The target is a glutaredoxin from Methanomicrobiaceae.

Target sequence: MEFTHIEGDGHIAVTLFSLSTCGHCKRTKAFLEENGVAYDYIDVDLLDGDTLTEVYDLVKTYNPRGSFPTLVIGERKTVIVGDRLDEIASALELAV

Starting nanobody, numbered sequentially along the chain: EVQLVESGGGLVQPGGSLRLSCAASGRIYSNHMEGWYRQAPGKGRELVAGIRSLSGSTGYADSVKGRFTISRDNAKNTLYLQMNSLRPEDTAVYYCAFLDFDDLSGGVDMKLYWGQGTLVTVSS

Modelled complex:
């Protein structure tokens, strides 16, 4: 599967599962970028059919509800569901 | 929840045509994506054709382009796949899939639904 990489401070691994037309996902992307955070994302609704099924199942291993955005942070796989920017800032130790 | 029922499969000779239907029932949101997938014996499930509800844009696998047409009847809530110029390699179980998007506070729920499958056999 192919993630899109966004450059930034890469000390903590950040993976974002998103939908291309989702406002909450766009807000999360904007927040990460405004704070200079490196991250990888995938827009699940744009995926090829086999990859769509595979990635949707992967999302549900982190977030059984299967909702977006789903953010996975660090080696411990801290999961933040939704555009909860304050929780994201806390998990990444951002000065906001 | 959404329930999907495929129909229209069967045995057809090479060069023939079939029309698959997928009737959707239950609570369906205005923003959704629908598609047809197929799985031949010993192979993975591959996307054949897809359609987005809001834009109406369609996409096709290269192997079926020009032969298959995906369409939708909104009044009947039914997805179609018109399959023309059928070949033996089109033999598979065909599944419809439905991605339903529910916009909630703070996020979007995506639900992926599959039909039971309908067998298409293309053989002399």
């Amino acid at each position: 599967m192919e993630f899109t990489h966004i450059e930034g401070d890469g000390h903590i691994a950040v993976t974002l599962f998103s939908l291309s037309t989702c406002g909450h996902c766009k807000r999360t992307k904007a927040f990460l970028e405004e704070n200079g955070v490196a991250y990888d994302y995938i827009d699940v609704d744009l995926l090829d059919g086999d990859t769509l099924t595979e990635v949707y199942d992967l999302v549900k291993t982190y977030n059984p509800r299967g909702s977006f955005p789903t953010l996975v942070i660090g080696e411990r796989k801290t999961v933040i569901v939704g555009d909860r920017l304050d929780e994201i800032a806390s998990a990444l130790e951002l000065a906001v | 929840e959404v329930q999907l029922v495929e129909s229209g499969g069967g045995l057809v000779q090479p060069g023939g045509s079939l029309r698959l239907s997928c009737a959707a029932s239950g609570r369906i949101y205005s923003n959704h994506m629908e598609g047809w997938y197929r799985q031949a014996p010993g192979k993975g499930r591959e996307l054949v054709a897809g359609i987005r509800s809001l834009s109406g844009s369609t996409g096709y696998a290269d192997s079926v382009k020009g032969r298959f047409t995906i369409s939708r009847d909104n009044a009947k809530n039914t997805l179609y796949l018109q399959m023309n110029s059928l070949r033996p390699e089109d033999t598979a179980v065909y599944y419809c899939a439905f991605l339903d998007f529910d916009d909630l506070s703070g996020g979007v729920d995506m639900k992926l639904y599959w039909g039971q499958g309908t067998l298409v056999t293309v053989s002399s």

All structures and binding effects here are computed, not measured, and may be mistaken.

The first step puts isoleucine in place of Val108, a CDR3 residue that rests against the target's Leu19 and Cys22 and forms a backbone hydrogen bond with its Phe68. Predicted binding is weaker, and the starting design remains the baseline. No reliable pose emerges, so contacts cannot explain the loss.

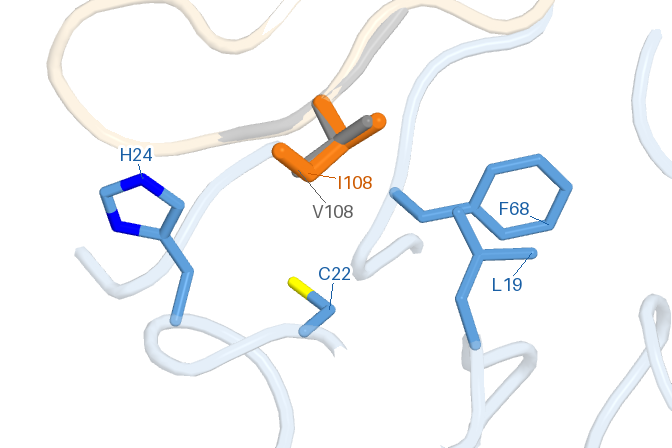
Isoleucine in place of Val108 near Leu19, Cys22 and Phe68, with the old side chain gray, the new one orange and target residues blue. In every panel, a dashed line is a polar contact in that particular model; the text counts only contacts that most of the models share.

Next come glycine in place of Asp103, arginine in place of Gly107 and proline in place of Leu112. Asp103 and the Gly107 backbone hydrogen-bond to target His24, while Leu112 lies against target Tyr56. The modelled interaction gets much weaker. The pose is uncertain, and the blame cannot be divided among the swaps.

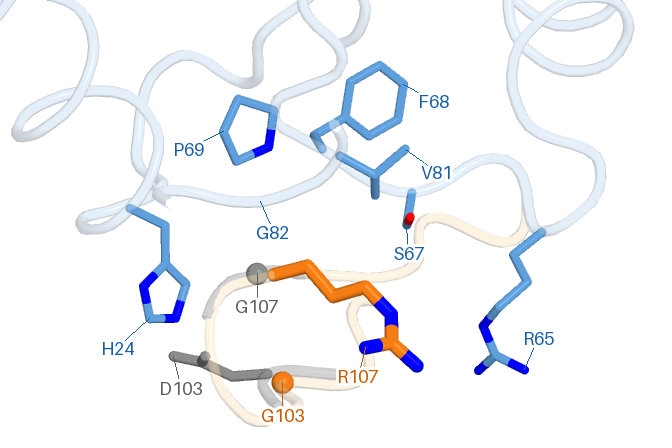
Arginine at 107 and glycine at 103, with target His24, Arg65 and Phe68.

Serine in place of Gly107 is now paired with isoleucine in place of Val108, altering the residues that meet target His24, Leu19 and Cys22. The pair scores above the baseline and is carried forward. Ile108 keeps valine's contacts, Ser107 brushes His24 and nearby target loops, and framework Trp114 gains contact with target Gly49. Since isoleucine alone lost ground, serine probably helps, by itself or by accommodating its neighbor.

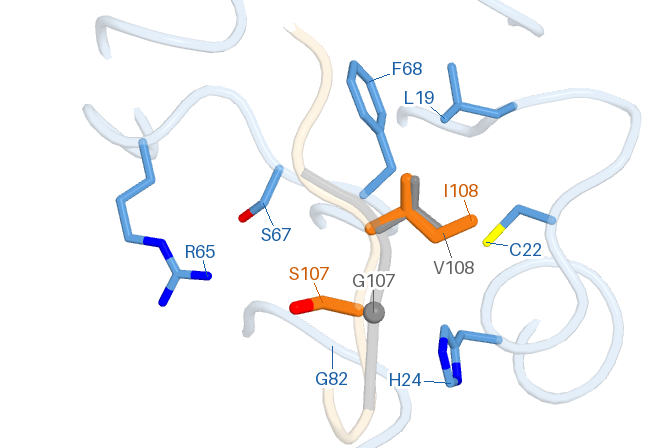
Serine at 107 and isoleucine at 108, with target Leu19, Cys22 and His24.

The following step tries asparagine in place of Leu112, which sits against Leu52 and Tyr56 on a target helix. Predicted affinity decreases sharply. There is no trustworthy pose, but a polar amide is probably a poor cover for this hydrophobic patch.

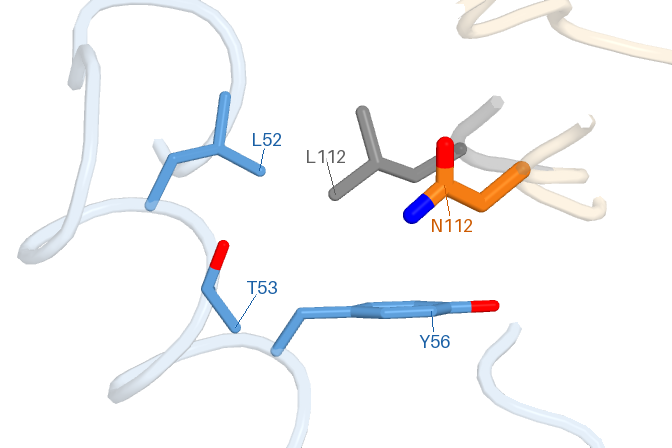
Asparagine at 112, with target Leu52, Thr53 and Tyr56.

Glutamate in place of Lys111 reverses the charge of a residue that only grazes target Tyr56. The swap is predicted to be neutral and is not kept. Glutamate makes the same glancing contact, suggesting that charge matters little here.

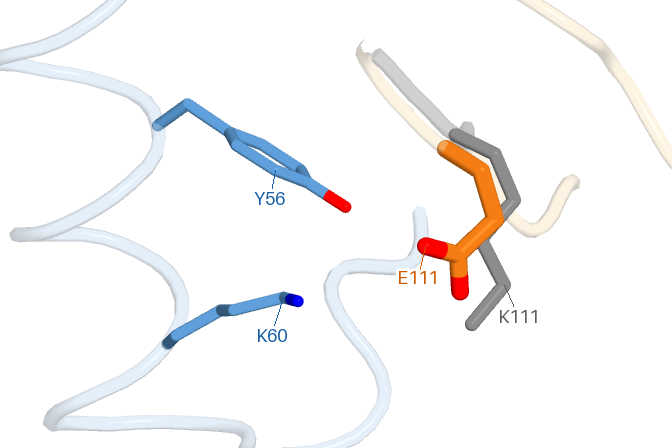
Glutamate at 111, with target Tyr56 and Lys60.

Alanine in place of Ile108 shortens the side chain lying on target Leu19 and Cys22. This design scores far below the baseline. Its pose is unresolved, though a lone methyl group would plausibly leave that nonpolar site underfilled.

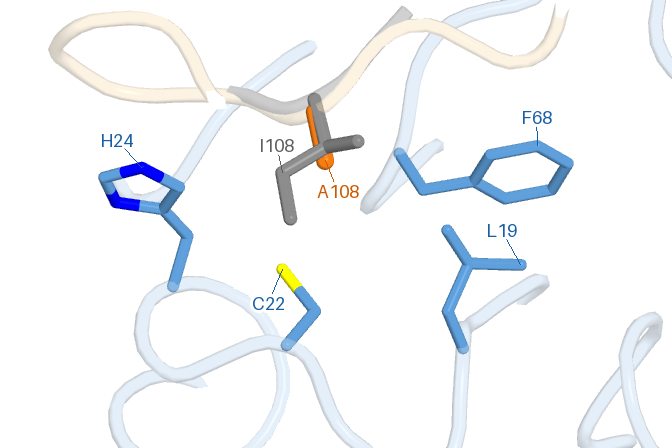
Alanine at 108, with target Leu19, Cys22 and Phe68.

Near the start of CDR3, aspartate goes in place of Leu99, which contacts target Asp45 and Leu52. Predicted binding is much weaker. No dependable pose is found; the swap likely both removes hydrophobic contact and sets one negative charge beside another.

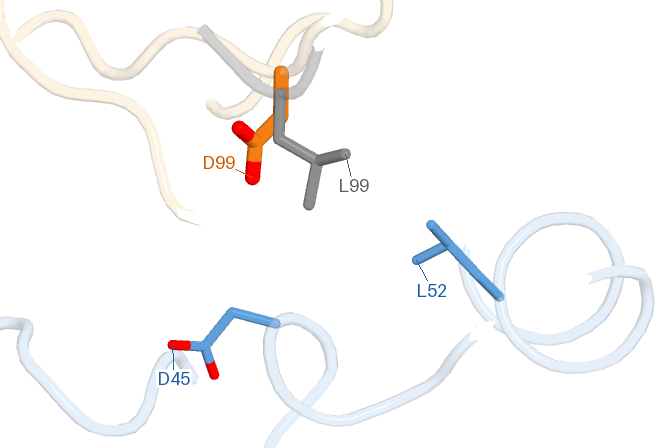
Aspartate at 99, with target Asp45 and Leu52.

Lysine in place of Phe101 replaces an aromatic ring resting on target Leu19. The swap is predicted to be strongly deleterious. The nanobody adopts a different pose, with lysine merely skimming target His24, so the ring may help anchor the original arrangement.

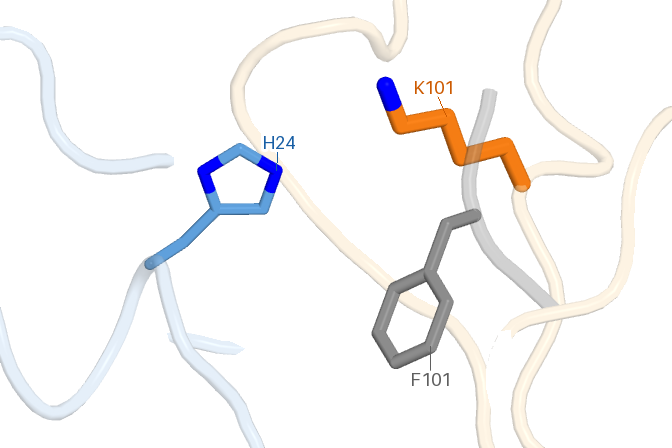
Lysine at 101 near target His24, with the old binder overlaid on the new pose.

The next step combines threonine in place of Leu104, threonine in place of Ser107 and tryptophan in place of Ile108. The Leu104 backbone bonds to target His24, Ser107 lightly touches the same residue, and Ile108 covers target Leu19 and Cys22. Predicted affinity decreases steeply, and no convincing pose results. Tryptophan may be too bulky, but its effect is not isolated.

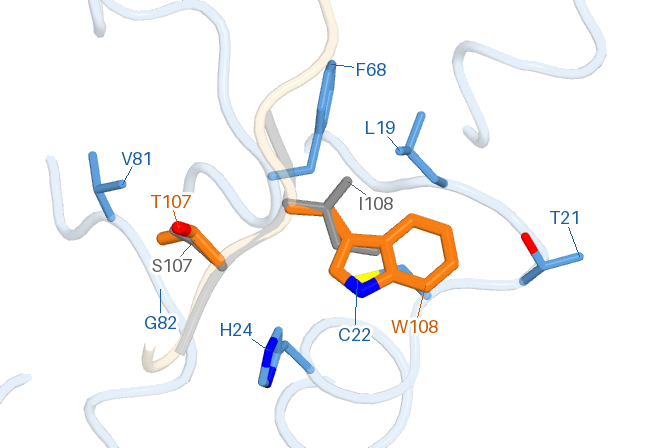
Tryptophan at 108 and threonine at 107, with target Leu19, Cys22 and His24.

Tyrosine in place of Asp103 changes a side chain that hydrogen-bonds to target His24. The modelled interaction gets far weaker. Although the pose is unclear, a large ring probably cannot reproduce the short carboxylate's bond.

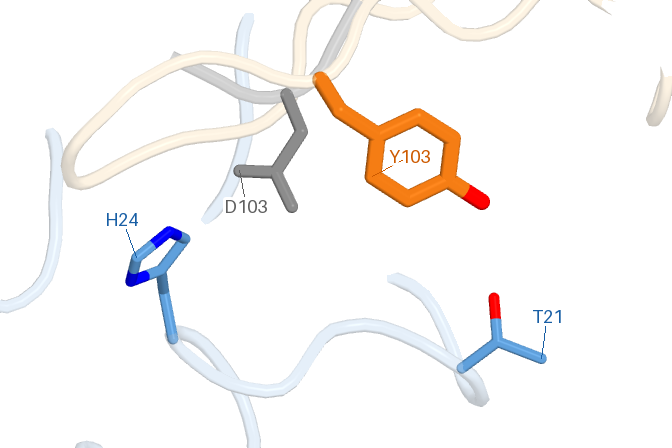
Tyrosine at 103, with target Thr21 and His24.

Tyrosine in place of Arg52, in CDR2, comes together with lysine in place of Ile108. Arg52 has a hydrogen bond to target Ser20 and a salt bridge to target Asp45, while Ile108 occupies the Leu19 and Cys22 site. The pair scores far below the baseline. Tyr52 hardly reaches target Thr21, Lys108 moves to target His24 and Asp83, and contacts made by the binder's Leu104, Met110 and Leu112 disappear. A charge unsuited to the nonpolar site could be displacing CDR3.

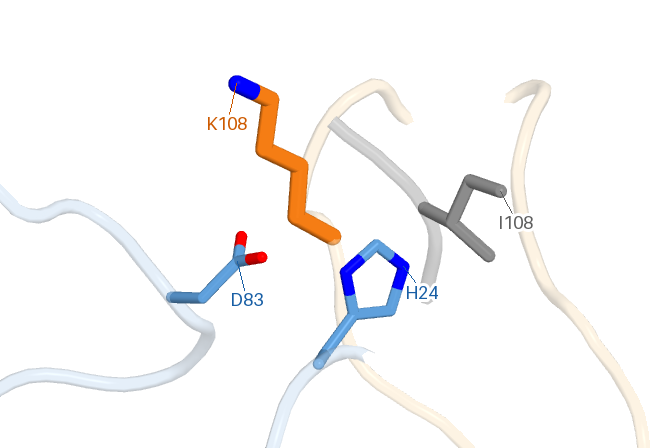
Lysine at 108 near target His24 and Asp83, with the old binder overlaid on the new pose.

Then glutamate is tried in place of Leu104, whose backbone bonds to target His24. Predicted binding is weaker. That bond fades to a light touch, Ile108 gains contact with target His24, and Trp114 leaves target Gly49. The side chain seems to influence how the loop sits.

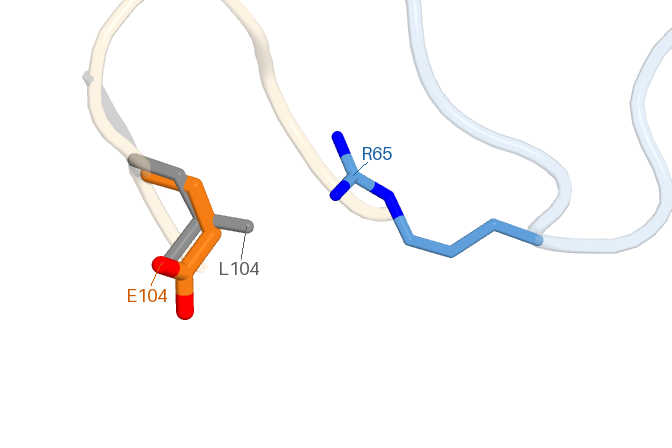
Glutamate at 104, with target Arg65.

Tyrosine in place of Arg52 returns on its own, again replacing the partner of target Ser20 and Asp45. Predicted affinity increases greatly, making this the new baseline. Tyr52 lies against target Thr21 and hydrogen-bonds to Asp45. Elsewhere, framework Tyr37 meets target Leu52, and the binder's Asp109 engages target Arg65 and Ser67. A ring offering both packing and a hydroxyl apparently outweighs the salt bridge, which also points to Lys108 as the trouble in the earlier pairing.

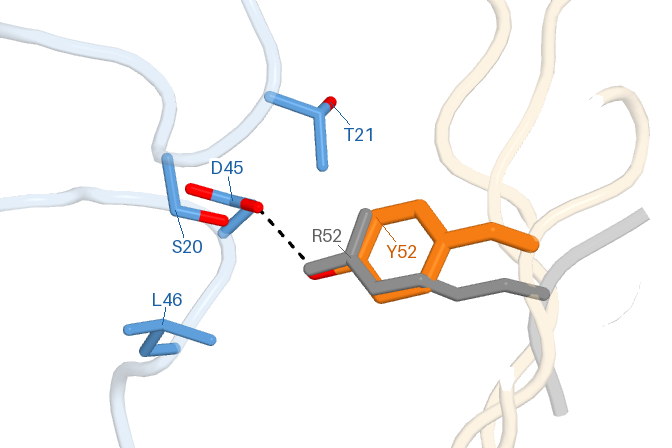
Tyrosine at 52, with target Ser20, Thr21 and Asp45.

Histidine in place of Tyr52, aspartate in place of Leu99 and serine in place of Ile108 follow. The old residues together cover target Thr21, Asp45, Leu52, Leu19 and Cys22. The combination is predicted to be severely deleterious and yields no credible pose. Asp99 was already costly alone, so little can be concluded about the other swaps.

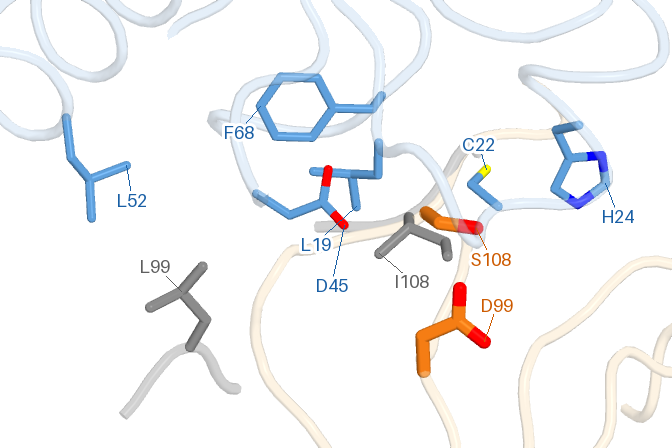
Serine at 108 and aspartate at 99, with target Leu19, Cys22, Asp45 and Leu52.

Another step introduces methionine in place of Glu34 in CDR1, asparagine in place of Asp100 and glutamate in place of Lys111. The first two have no lasting target contact, and Lys111 just brushes target Tyr56. The modelled interaction gets stronger, and all three join the baseline. Their contacts are unchanged and do not explain the gain. Glu111 was neutral earlier, so the other swaps may contribute indirectly.

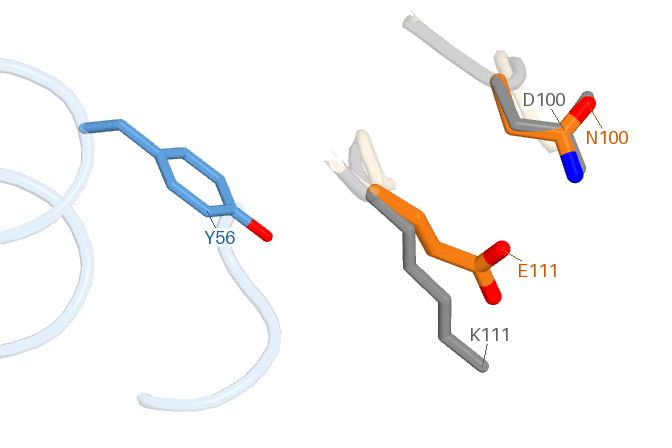
Glutamate at 111 and asparagine at 100, with target Tyr56.

Valine in place of Ile108 restores the original residue beside target Leu19 and Cys22. Predicted affinity is essentially unchanged, and isoleucine stays. Valine retains the packing and the backbone bond to target Phe68, so either branched side chain seems adequate in this setting.

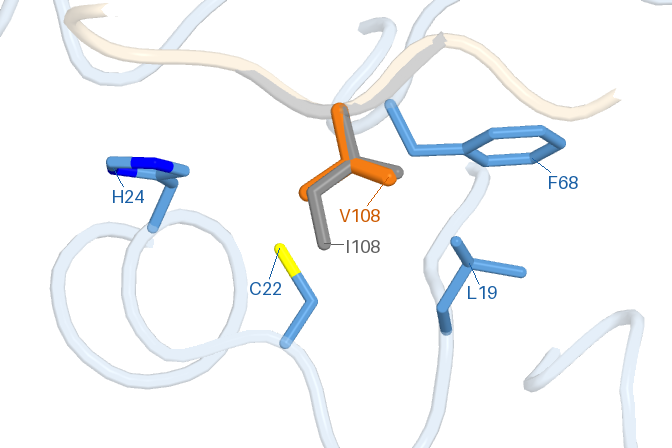
Valine at 108, with target Leu19, Cys22 and Phe68.

Now phenylalanine goes in place of Tyr52, tyrosine in place of Phe101 and arginine in place of Ile108. Tyr52 contacts target Thr21 and Asp45, and the other two share target Leu19. Predicted binding is far weaker. All three keep their packing, and Arg108 adds a bond to Thr21, but Phe52 cannot hydrogen-bond to Asp45. The binder's Asp103 also loses target His24, and Tyr37 loses target Leu52. The missing hydroxyl and the new charge are both plausible causes.

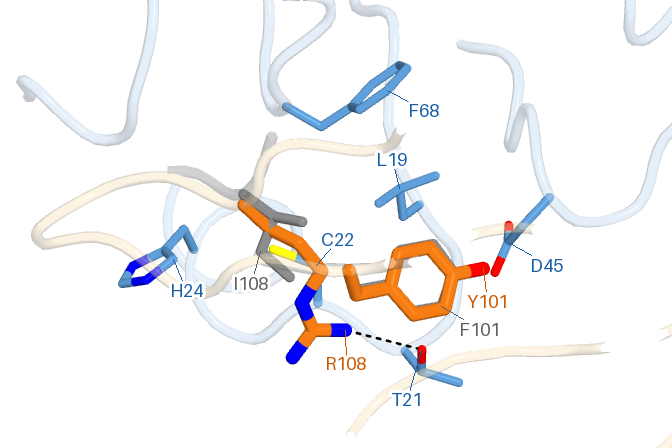
Arginine at 108 and tyrosine at 101, with target Leu19, Thr21 and Cys22.

Proline in place of Leu104 alters the backbone that bonds to target His24. It scores below the baseline. Pro104 only skims target Arg65, and although Ile108 gains contact with His24, the backbone bonds to it from 104 and Ser107 vanish, as does Asp109's bond to target Ser67. Proline is rigid and lacks an amide hydrogen, so it probably reshapes the loop.

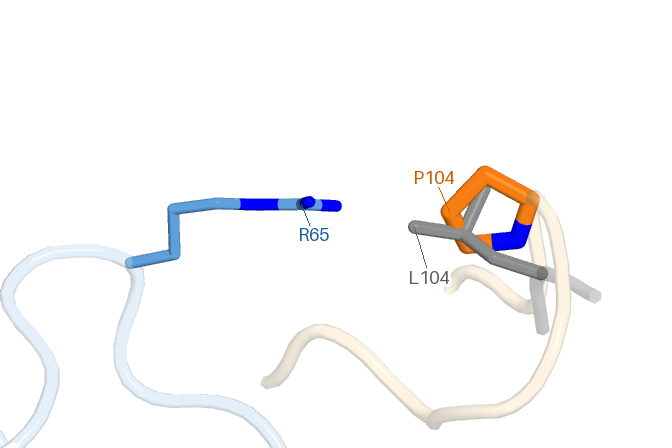
Proline at 104, with target Arg65.

Phenylalanine in place of Leu104 is combined with aspartate in place of Ser107 and glutamine in place of Asp109. The first two bond to target His24 through their backbones, while Asp109 forms a salt bridge with target Arg65 and a hydrogen bond with Ser67. The set is predicted to be neutral and is not adopted. Phe104 keeps its bond, Asp107 takes over Arg65 and Ser67, and Gln109 bonds to the Arg65 backbone. Relocating the negative charge apparently compensates for removing it at 109.

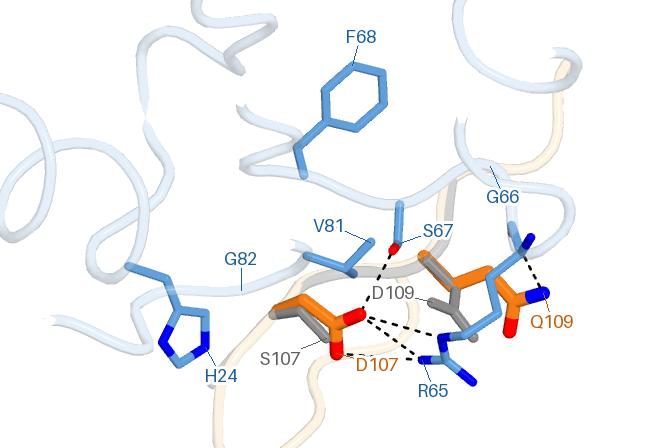
Aspartate at 107 and glutamine at 109, with target Arg65 and Ser67.

The best design carries Met34, Tyr52, Asn100, Ser107, Ile108 and Glu111. It scores far above the start, and its interface is predicted with confidence.

Final sequence: EVQLVESGGGLVQPGGSLRLSCAASGRIYSNHMMGWYRQAPGKGRELVAGIYSLSGSTGYADSVKGRFTISRDNAKNTLYLQMNSLRPEDTAVYYCAFLNFDDLSGSIDMELYWGQGTLVTVSS

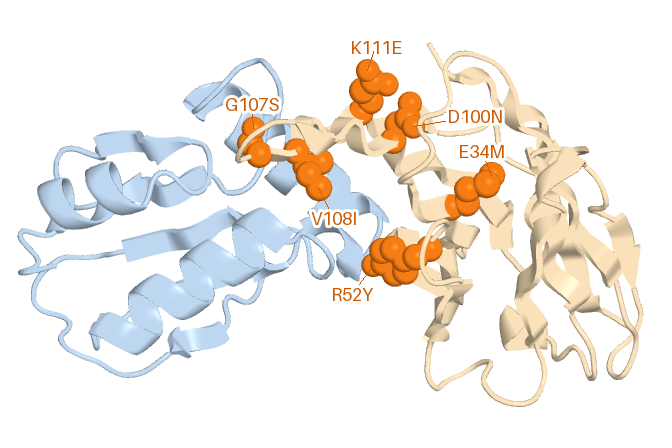
The final complex, with the target pale blue, the binder pale orange and side chains that differ from the start as orange spheres.

Against this target, the predictions favor a CDR3 built around hydrophobic contacts: isoleucine or valine at 108 for target Leu19 and Cys22, phenylalanine at 101 for Leu19, leucine at 99 near Asp45, and leucine at 112 for Leu52 and Tyr56. In CDR2 they favor tyrosine at 52, which both covers target Thr21 and bonds to Asp45.

Around that core, they favor Asp103 for target His24, a nonpolar residue other than proline at 104, serine at 107 alongside Ile108, and an acidic side chain within reach of target Arg65. The binder's Gly106 and Met110, never varied, supply backbone bonds to target Asp83 and Gly66, and position 111 tolerates either charge. The predictions argue against charged or polar residues at the hydrophobic positions, a tiny side chain at 108, a bulky ring at 103, and glutamate or proline at 104.